Side-chain replacements in a nanobody against acylphosphatase

The target is a bacterial acylphosphatase: MKAVKLTISGKVQGVGYRRWFAQYAVALGLKGYVMNLDSDAVEALLLGDDGMVAELVNRAKVGPTHAVVTDVVIVELASEQQTFTDFQIRRE

The starting nanobody (VHH), numbered sequentially along the chain, is: QVQLQESGGGLVQPGGSLRLSCAASGSFFSLYLMGWYRQPPGKQREWVATILPDGRIYYADSVKGRFAISRDNAKNTVYLQMNDLKPEDTAVYYCNAFYDVDMSWGQGTQVTVSS

Folding the sequences together gives this model.
């Protein structure tokens, strides 16, 4: 069980990034959220299997076809302190 | 864009086995992340198993050791072998395919484990 928070920078808002990320997370059985930040970046939290978290982190560096990802900042969190039961696209 | 069709569901006694198949149509099946999900009566759809294009496999804790996912890229088919079935495994089982922004679901196949 692993938890990470990602801050994803680049051309990542208005290009379907959040929907793509959420669909990928669901397909990997991961929990957490993804949302746009005021700074044009995207924030995501992933909770789940270590291998599946690592897979989505690697995919997040590329994103969907129309995204241009320039940086992904990864912060490891204490997985036992996370209480997510699904994966959500947050509005804020 | 792929189209998916599940088969192999049915009525089985507790402790029994079923093998589900999911036939995919369309190109580039070998690139798709394939999975099985299920929707128990009165509950939300839940993840069961995933097989990656490179063959890595992951299971929900509730099915580990009892279920086995596999894929046959030559036949554009993914399978779910379900062993030691329990009444709580009763659900509509859905096949899922994901690549880039393209996510597709099958129509579902009913699995009923009578107790």
């Amino acid at each position: 069980m692993k938890a990470v928070k990602l801050t994803i920078s680049g051309k990542v808002q208005g290009v379907g990034y959040r929907r793509w990320f959420a669909q990928y997370a669901v397909a990997l059985g991961l929990k957490g959220y993804v949302m746009n930040l005021d700074s044009d970046a995207v924030e995501a939290l992933l909770l789940g299997d270590d291998g599946m978290v690592a897979e989505l982190v690697n995919r997040a560096k590329v994103g969907p076809t129309h995204a241009v990802v320039t940086d992904v900042v990864i912060v490891e969190l204490a997985s036992e302190q996370q209480t997510f039961t699904d994966f959500q696209i947050r509005r804020e | 864009q792929v189209q998916l069709q599940e088969s192999g569901g049915g009525l089985v006694q507790p402790g029994g086995s079923l093998r589900l198949s999911c036939a995919a149509s369309g190109s580039f099946f070998s690139l798709y992340l394939m999975g099985w999900y299920r929707q128990p009566p009165g509950k939300q759809r839940e993840w069961v198993a995933t097989i990656l294009p490179d063959g890595r496999i992951y299971y929900a804790d509730s099915v580990k050791g009892r279920f086995a996912i596999s894929r046959d890229n030559a036949k554009n088919t993914v399978y779910l072998q379900m062993n030691d079935l329990k009444p709580e495994d009763t659900a509509v089982y859905y096949c899922n395919a994901f690549y880039d922004v393209d996510m597709s679901w099958g129509q579902g196949t009913q699995v009923t484990v009578s107790s």

All structures and binding effects here are computed, not measured.

Step 1. Is the predicted effect of p.Leu33Gln, p.Tyr58Ile and p.Phe98Val on affinity positive, negative or null?

Result: Strongly negative, so the starting design remains the baseline. In that design, Leu33 of CDR1 and Phe98 of CDR3 cover a target helix at Gln23, Tyr24, Ala27 and Leu28, while Tyr58 of CDR2 rests on Gly51 and Met52 of a second helix. The variant has no reliable pose. A polar group and smaller side chains plausibly weaken this packing.

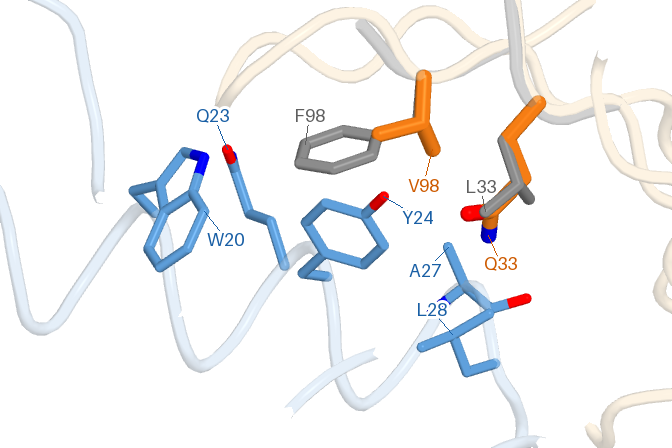
p.Leu33Gln and p.Phe98Val, laid onto the baseline pose near target Tyr24 and Ala27, with old side chains gray, new ones orange and target residues blue. The close-ups each come from a single predicted structure, whose polar contacts are dashed; a bond that most other predictions lack is treated as absent in the text.

Step 2. Is predicted binding impaired by p.Thr50Ile, p.Tyr58Phe and p.Phe98Asp?

Result: Yes, severely, and the baseline stands. Thr50 in CDR2 hydrogen-bonds to the backbone of target Ala27 and touches Met52. Isoleucine cannot make that bond, aspartate puts a charge where Phe98 meets a largely nonpolar surface, and position 58 loses its hydroxyl. No dependable pose emerges, and the three effects cannot be separated.

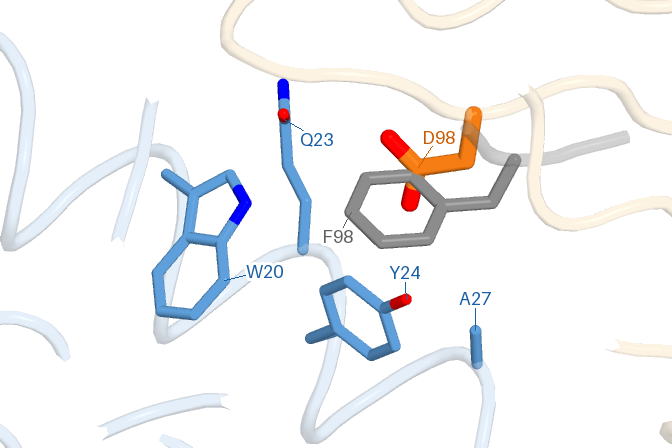
p.Phe98Asp with target Trp20, Gln23, Tyr24 and Ala27.

Step 3. Before p.Leu33Ala, p.Phe98Tyr and p.Asp100Tyr go on an order sheet, are they expected to hurt binding?

Result: Yes, predicted binding suffers greatly, and none is kept. Asp100 in CDR3 hydrogen-bonds to target Thr65 and, through its backbone, to Trp20. The variant's placement is uncertain. Alanine may leave a gap where Leu33 sits against the helix, while the two tyrosines add bulk to CDR3.

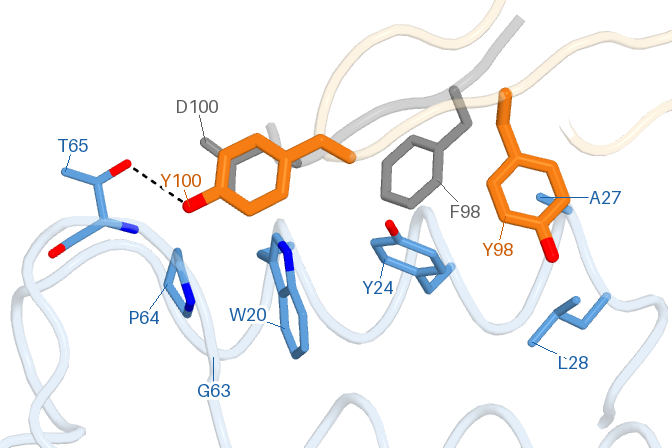
p.Phe98Tyr and p.Asp100Tyr with target Trp20, Tyr24, Ala27 and Thr65.

Step 4. In modelled binding, is p.Leu52Arg an improvement or a regression over the baseline?

Result: A regression, and it is dropped. Leu52 in CDR2 lies against target Glu55, so arginine might seem a natural partner, but the model cannot place the variant with confidence. The binder's Arg56 already forms a salt bridge with Glu55, and a second positive charge may be poorly accommodated so near target Leu28 and Arg59.

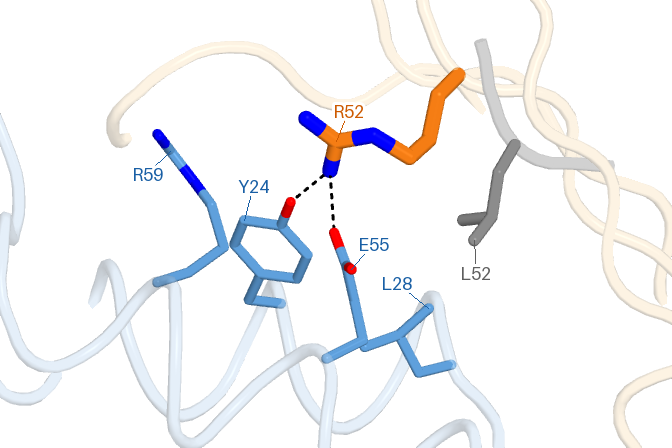
p.Leu52Arg with target Tyr24, Leu28, Glu55 and Arg59.

Step 5. Does p.Asp100Trp have a positive, negative or null effect on computed affinity?

Result: Strongly negative, leaving the baseline unchanged. A small acid bonded to target Trp20 and Thr65 gives way to a large aromatic group, and no convincing pose remains. Since this replacement comes alone, it suggests that this part of CDR3 has little room for bulk or benefits from the acidic group.

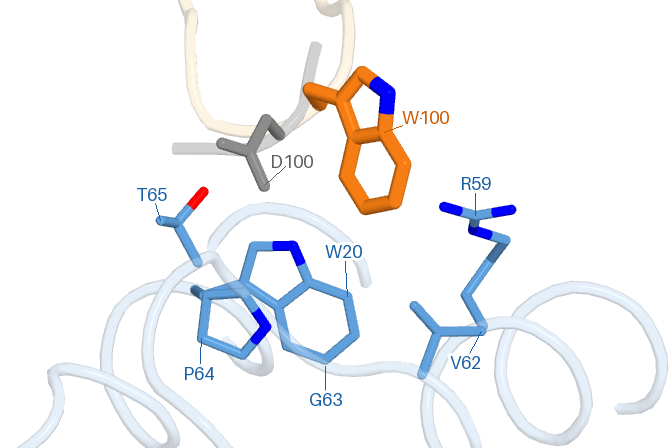
p.Asp100Trp with target Trp20, Arg59 and Thr65.

Step 6. Does p.Met103Leu impair predicted binding?

Result: Not at all; it is greatly enhanced, and this variant becomes the baseline. Met103 in CDR3 touches only Gln23 on the target. Leucine reaches Val26 and Ala27 as well, and its backbone hydrogen-bonds to Gln23. The branched, less flexible side chain probably fits the helix surface more snugly. In the binder's framework, Trp105 now meets target Val26 and Gln44 bonds to target Thr85, while Asp100 gives up its bond to Thr65.

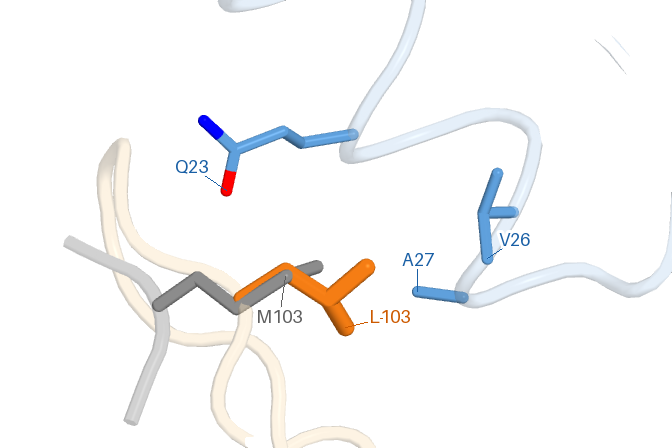
p.Met103Leu with target Gln23, Val26 and Ala27.

Step 7. Would ordering p.Phe98Trp mean a loss in expected binding?

Result: Yes, a large one, so Phe98 stays. Tryptophan keeps the contacts with target Gln23, Tyr24 and Ala27 and adds Trp20. Elsewhere, the binder's Tyr37 gains a bond to the target's Gly29 backbone but stops touching Val26, and the bonds from Gln44 to target Thr85 and from Thr50 to target Ala27 disappear. The larger ring seems to shift the binder at the expense of other contacts.

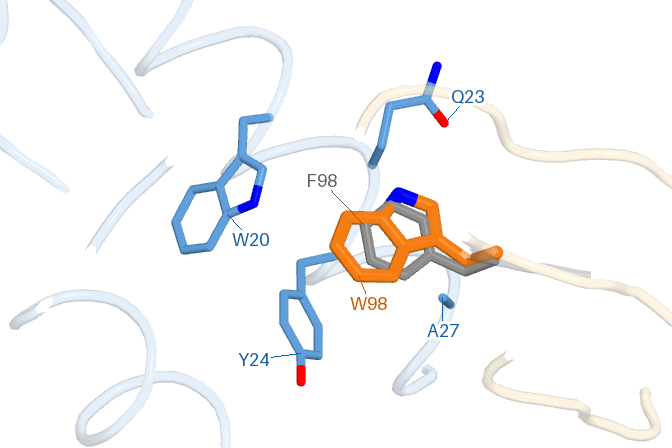
p.Phe98Trp with target Trp20, Gln23, Tyr24 and Ala27.

Step 8. Is the variant with p.Thr50Asn, p.Leu52Asn and p.Phe98Tyr a predicted improvement or regression?

Result: A large regression, and it is set aside. Leu52 now only grazes target Met52 and Glu55, so it has little to lose, whereas Thr50 and Phe98 both hold target Ala27. Asparagine may not reproduce threonine's bonding geometry, and tyrosine adds a polar tip to the ring. With no settled pose, these remain guesses.

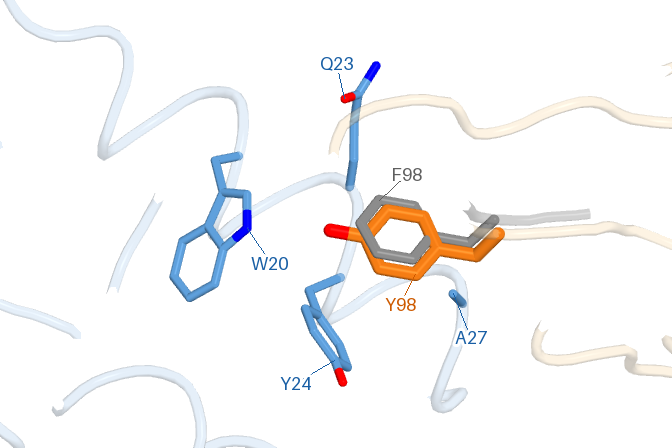
p.Phe98Tyr with target Trp20, Gln23, Tyr24 and Ala27.

Step 9. Taken together, are p.Leu33Glu, p.Leu52Phe and p.Leu103Phe positive, negative or null for modelled affinity?

Result: Strongly negative; the baseline holds. The variant cannot be placed reliably. Glutamate brings a charge to Leu33's site on target Tyr24 and Leu28, and a ring may crowd Leu103's site on Gln23, Val26 and Ala27. Either could mask whatever phenylalanine does at the lightly engaged position 52.

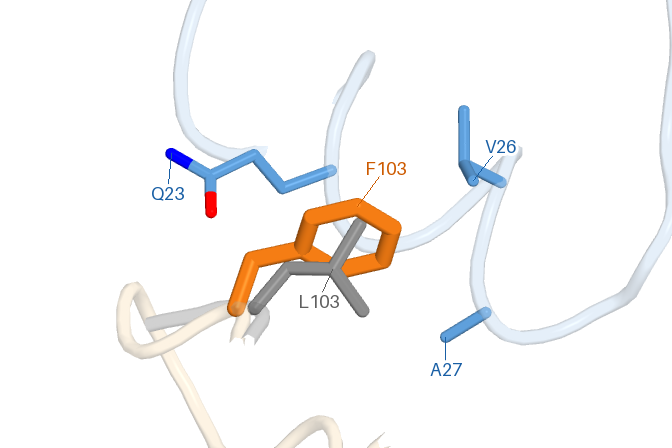
p.Leu103Phe, laid onto the baseline pose, with target Gln23, Val26 and Ala27.

Step 10. Is computed binding impaired by p.Leu33Pro?

Result: Yes, heavily, and Leu33 is retained. Its contacts with target Tyr24 and Leu28 give way to an uncertain pose. Proline has a shorter reach, lacks a backbone amide hydrogen and restricts the chain, so it could disturb both the packing and the shape of CDR1.

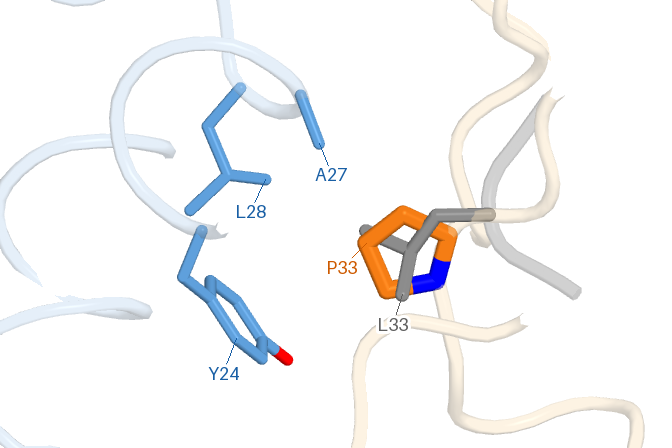
p.Leu33Pro with target Tyr24, Ala27 and Leu28.

Step 11. Before p.Val101Tyr is ordered, is it predicted to hurt binding?

Result: Yes, modelled binding suffers, and it is not adopted. Val101 in CDR3 touches only target Trp20. Tyrosine also reaches Gly16, Pro64 and His66 and bonds to the Val15 backbone, while the binder's Tyr37 gains a bond to target Gly29. However, Gln44 loses its bond to target Thr85, and Leu103 its backbone bond to target Gln23. Reaching outward apparently costs more at the main site than it earns.

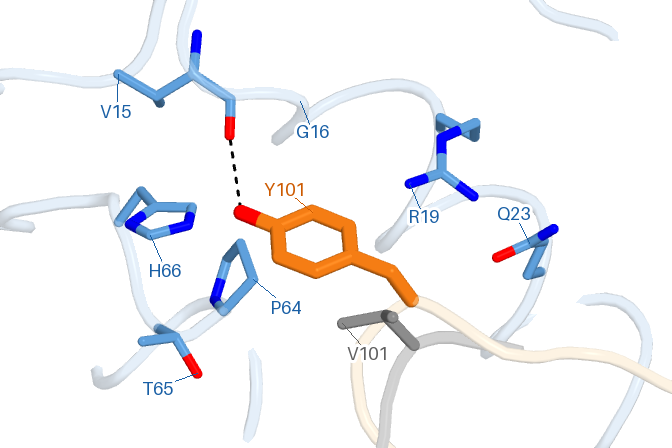
p.Val101Tyr with target Val15, Gly16, Pro64 and His66.

Step 12. For expected binding, do p.Arg56Asp, p.Phe98Trp and p.Asp102Tyr make an improvement or a regression?

Result: A large regression, and all are discarded. Aspartate at CDR2 position 56 would turn the salt bridge with target Glu55 into a repulsion, and tryptophan at 98 is already unfavorable alone. Asp102 in CDR3 only brushes target Gln23, and without a trustworthy pose the effect of tyrosine there is unknown.

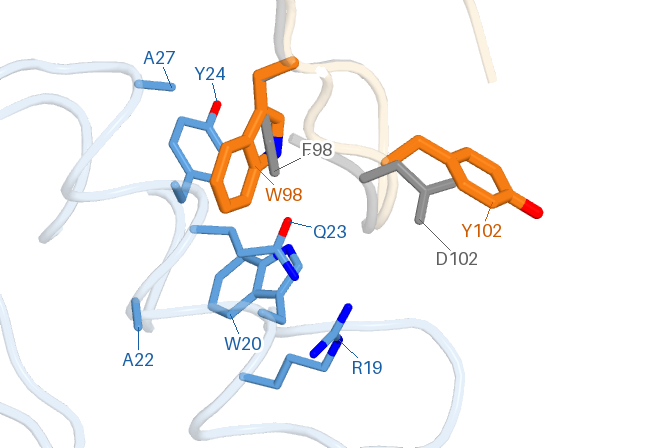
p.Phe98Trp and p.Asp102Tyr, laid onto the baseline pose, with target Arg19, Trp20, Gln23 and Tyr24.

Step 13. Is the predicted effect of p.Arg56Asn, p.Phe98Tyr and p.Asp100Arg on affinity positive, negative or null?

Result: Strongly negative, so the baseline is kept. No firm pose is found. Asparagine removes the charge that pairs with target Glu55, and the ring on the target helix gains a hydroxyl. Asp100 makes only slight contact with target Trp20 in this baseline, but arginine there might be repelled by target Arg59.

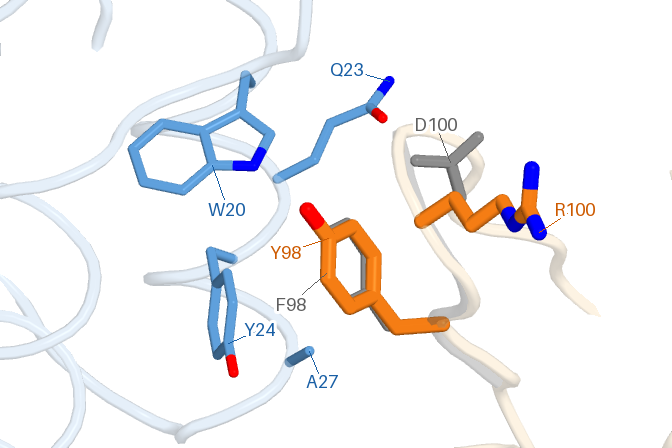
p.Phe98Tyr and p.Asp100Arg with target Trp20, Gln23, Tyr24 and Ala27.

Step 14. Do p.Leu52Tyr, p.Tyr58Phe and p.Phe98Leu impair modelled binding?

Result: Yes, by a wide margin, and none carries forward. The replacements look mild, yet the binding arrangement becomes uncertain. Leucine may lack the flat face that Phe98 lays across target Gln23, Tyr24 and Ala27, though the two CDR2 changes near target Met52 could also contribute.

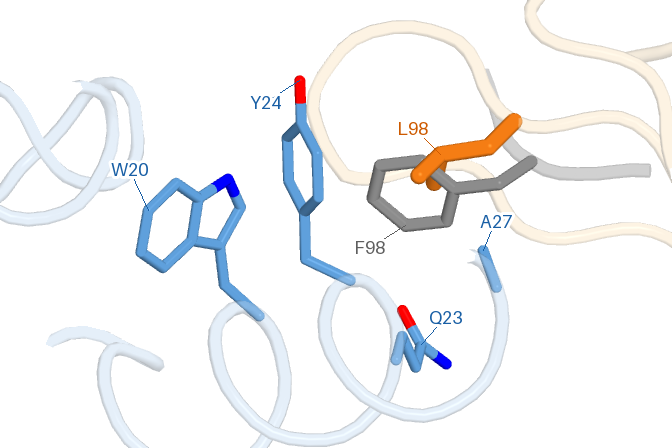
p.Phe98Leu with target Trp20, Gln23, Tyr24 and Ala27.

Step 15. If p.Leu33Asp, p.Tyr58Glu and p.Asp100Glu went on the order sheet, would predicted binding suffer?

Result: Yes, greatly, and the baseline stands. The binder adopts a different pose, in which Asp33 forms a salt bridge with target Arg59, Glu58 touches target Val62, and Glu100 skims target Gln23. Acids at 33 and 58 probably suit the original surface at target Tyr24, Leu28, Gly51 and Met52 poorly, and the new charge pair does not compensate.

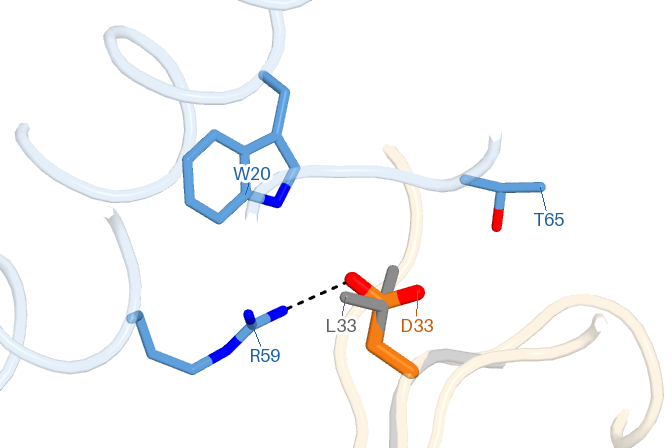
p.Leu33Asp with target Trp20, Arg59 and Thr65, the baseline binder laid onto the variant's pose.

Step 16. In computed binding, is the variant with p.Leu52Phe, p.Tyr99Asp and p.Val101Ser an improvement or a regression?

Result: An improvement, and all three enter the baseline. Where Leu52 hardly meets the target, Phe52 settles against Leu28, Met52 and Glu55, plausibly filling space between the two helices. Ser101 trades valine's contact with target Trp20 for a backbone bond to Gln23. CDR3 position 99 has no lasting target contact before or after. The binder's Asp100 gains a backbone bond to target Trp20 and a salt bridge with Arg59. No single replacement can take the credit.

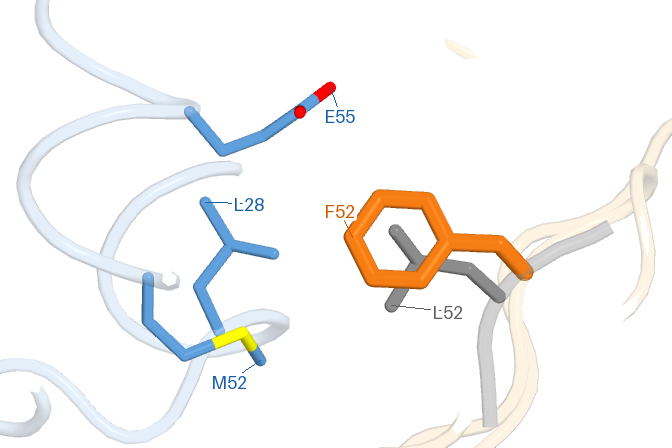
p.Leu52Phe with target Leu28, Met52 and Glu55.

Step 17. Are p.Phe52Leu, p.Tyr58Phe and p.Phe98Tyr positive, negative or null for expected affinity?

Result: Negative, so the step 16 design stays. Leu52 keeps only a faint contact with target Leu28, while Phe58 preserves the packing on Gly51 and Met52. Tyr98 adds a bond to the target's Trp20 backbone, but Asp100 loses its own bond to Trp20 and Leu33 leaves target Ala27. This is consistent with a benefit from phenylalanine at 52, without isolating it.

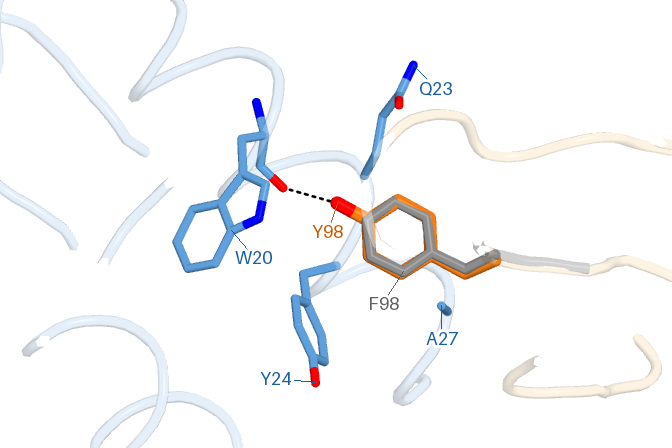
p.Phe98Tyr with target Trp20, Gln23, Tyr24 and Ala27.

Step 18. Is predicted binding impaired by p.Leu33Arg, p.Phe98Ile and p.Ser101Thr?

Result: Yes, severely, with no change of baseline. The model gives no credible placement. A long, charged side chain and a branched one replace the pair covering target Tyr24 and Ala27, which likely disrupts that packing. Ser101 bonds to target Gln23 through its backbone, which threonine could in principle also do.

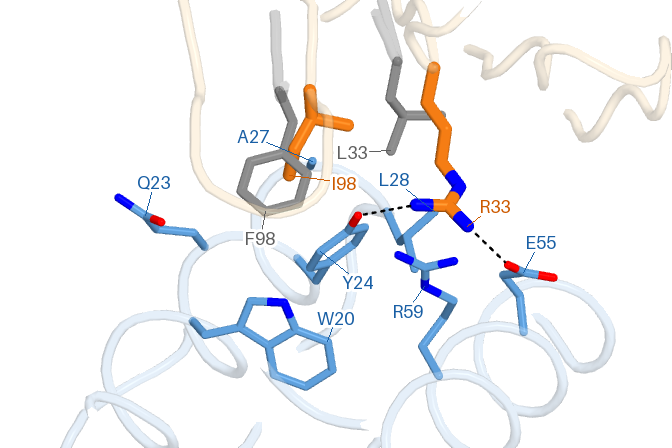
p.Leu33Arg and p.Phe98Ile with target Gln23, Tyr24, Ala27 and Leu28.

Step 19. Before p.Tyr58His goes on the order sheet, is it expected to hurt binding?

Result: No, it is predicted to be essentially neutral, and the baseline keeps Tyr58. Histidine stays against target Met52, loses the Gly51 contact and hydrogen-bonds to Asp49 in a target loop. The new polar contact seems to offset the smaller ring.

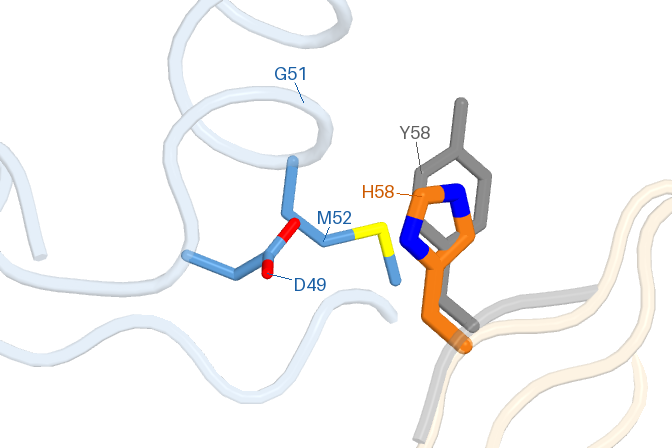
p.Tyr58His with target Asp49, Gly51 and Met52.

The best design overall comes from step 16 and carries p.Leu52Phe, p.Tyr99Asp, p.Val101Ser and p.Met103Leu. It has a confidently modelled interface and is predicted to bind far better than the start: QVQLQESGGGLVQPGGSLRLSCAASGSFFSLYLMGWYRQPPGKQREWVATIFPDGRIYYADSVKGRFAISRDNAKNTVYLQMNDLKPEDTAVYYCNAFDDSDLSWGQGTQVTVSS

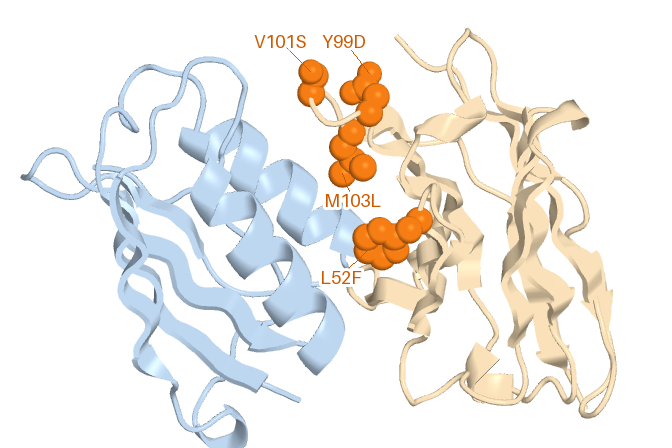
The final complex, with the target pale blue, the binder pale orange and side chains that differ from the start as orange spheres.

The predictions favor a binder that closely covers the target helix from Trp20 to Leu28 with nonpolar side chains of the right size. Leu33 and Phe98 carry the center, and every variant that changes either does worse, although most include other replacements. Leucine at 103, against target Gln23, Val26 and Ala27, is the clearest single gain. Tyr37 and Thr50 bond to that helix's backbone, with framework residues Gln44, Trp47 and Trp105 adding support.

On the second target helix, the predictions favor phenylalanine at binder position 52, tyrosine or histidine at 58 against Met52, and opposite charges for Glu55 and Arg59, supplied by Arg56 and Asp100. A small residue at 101 appears to suit CDR3's backbone bonds to target Gln23. They disfavor charge or proline at 33, arginine at 52, tryptophan at 98 or 100, and tyrosine at 101, whose extra contacts come with the loss of existing hydrogen bonds.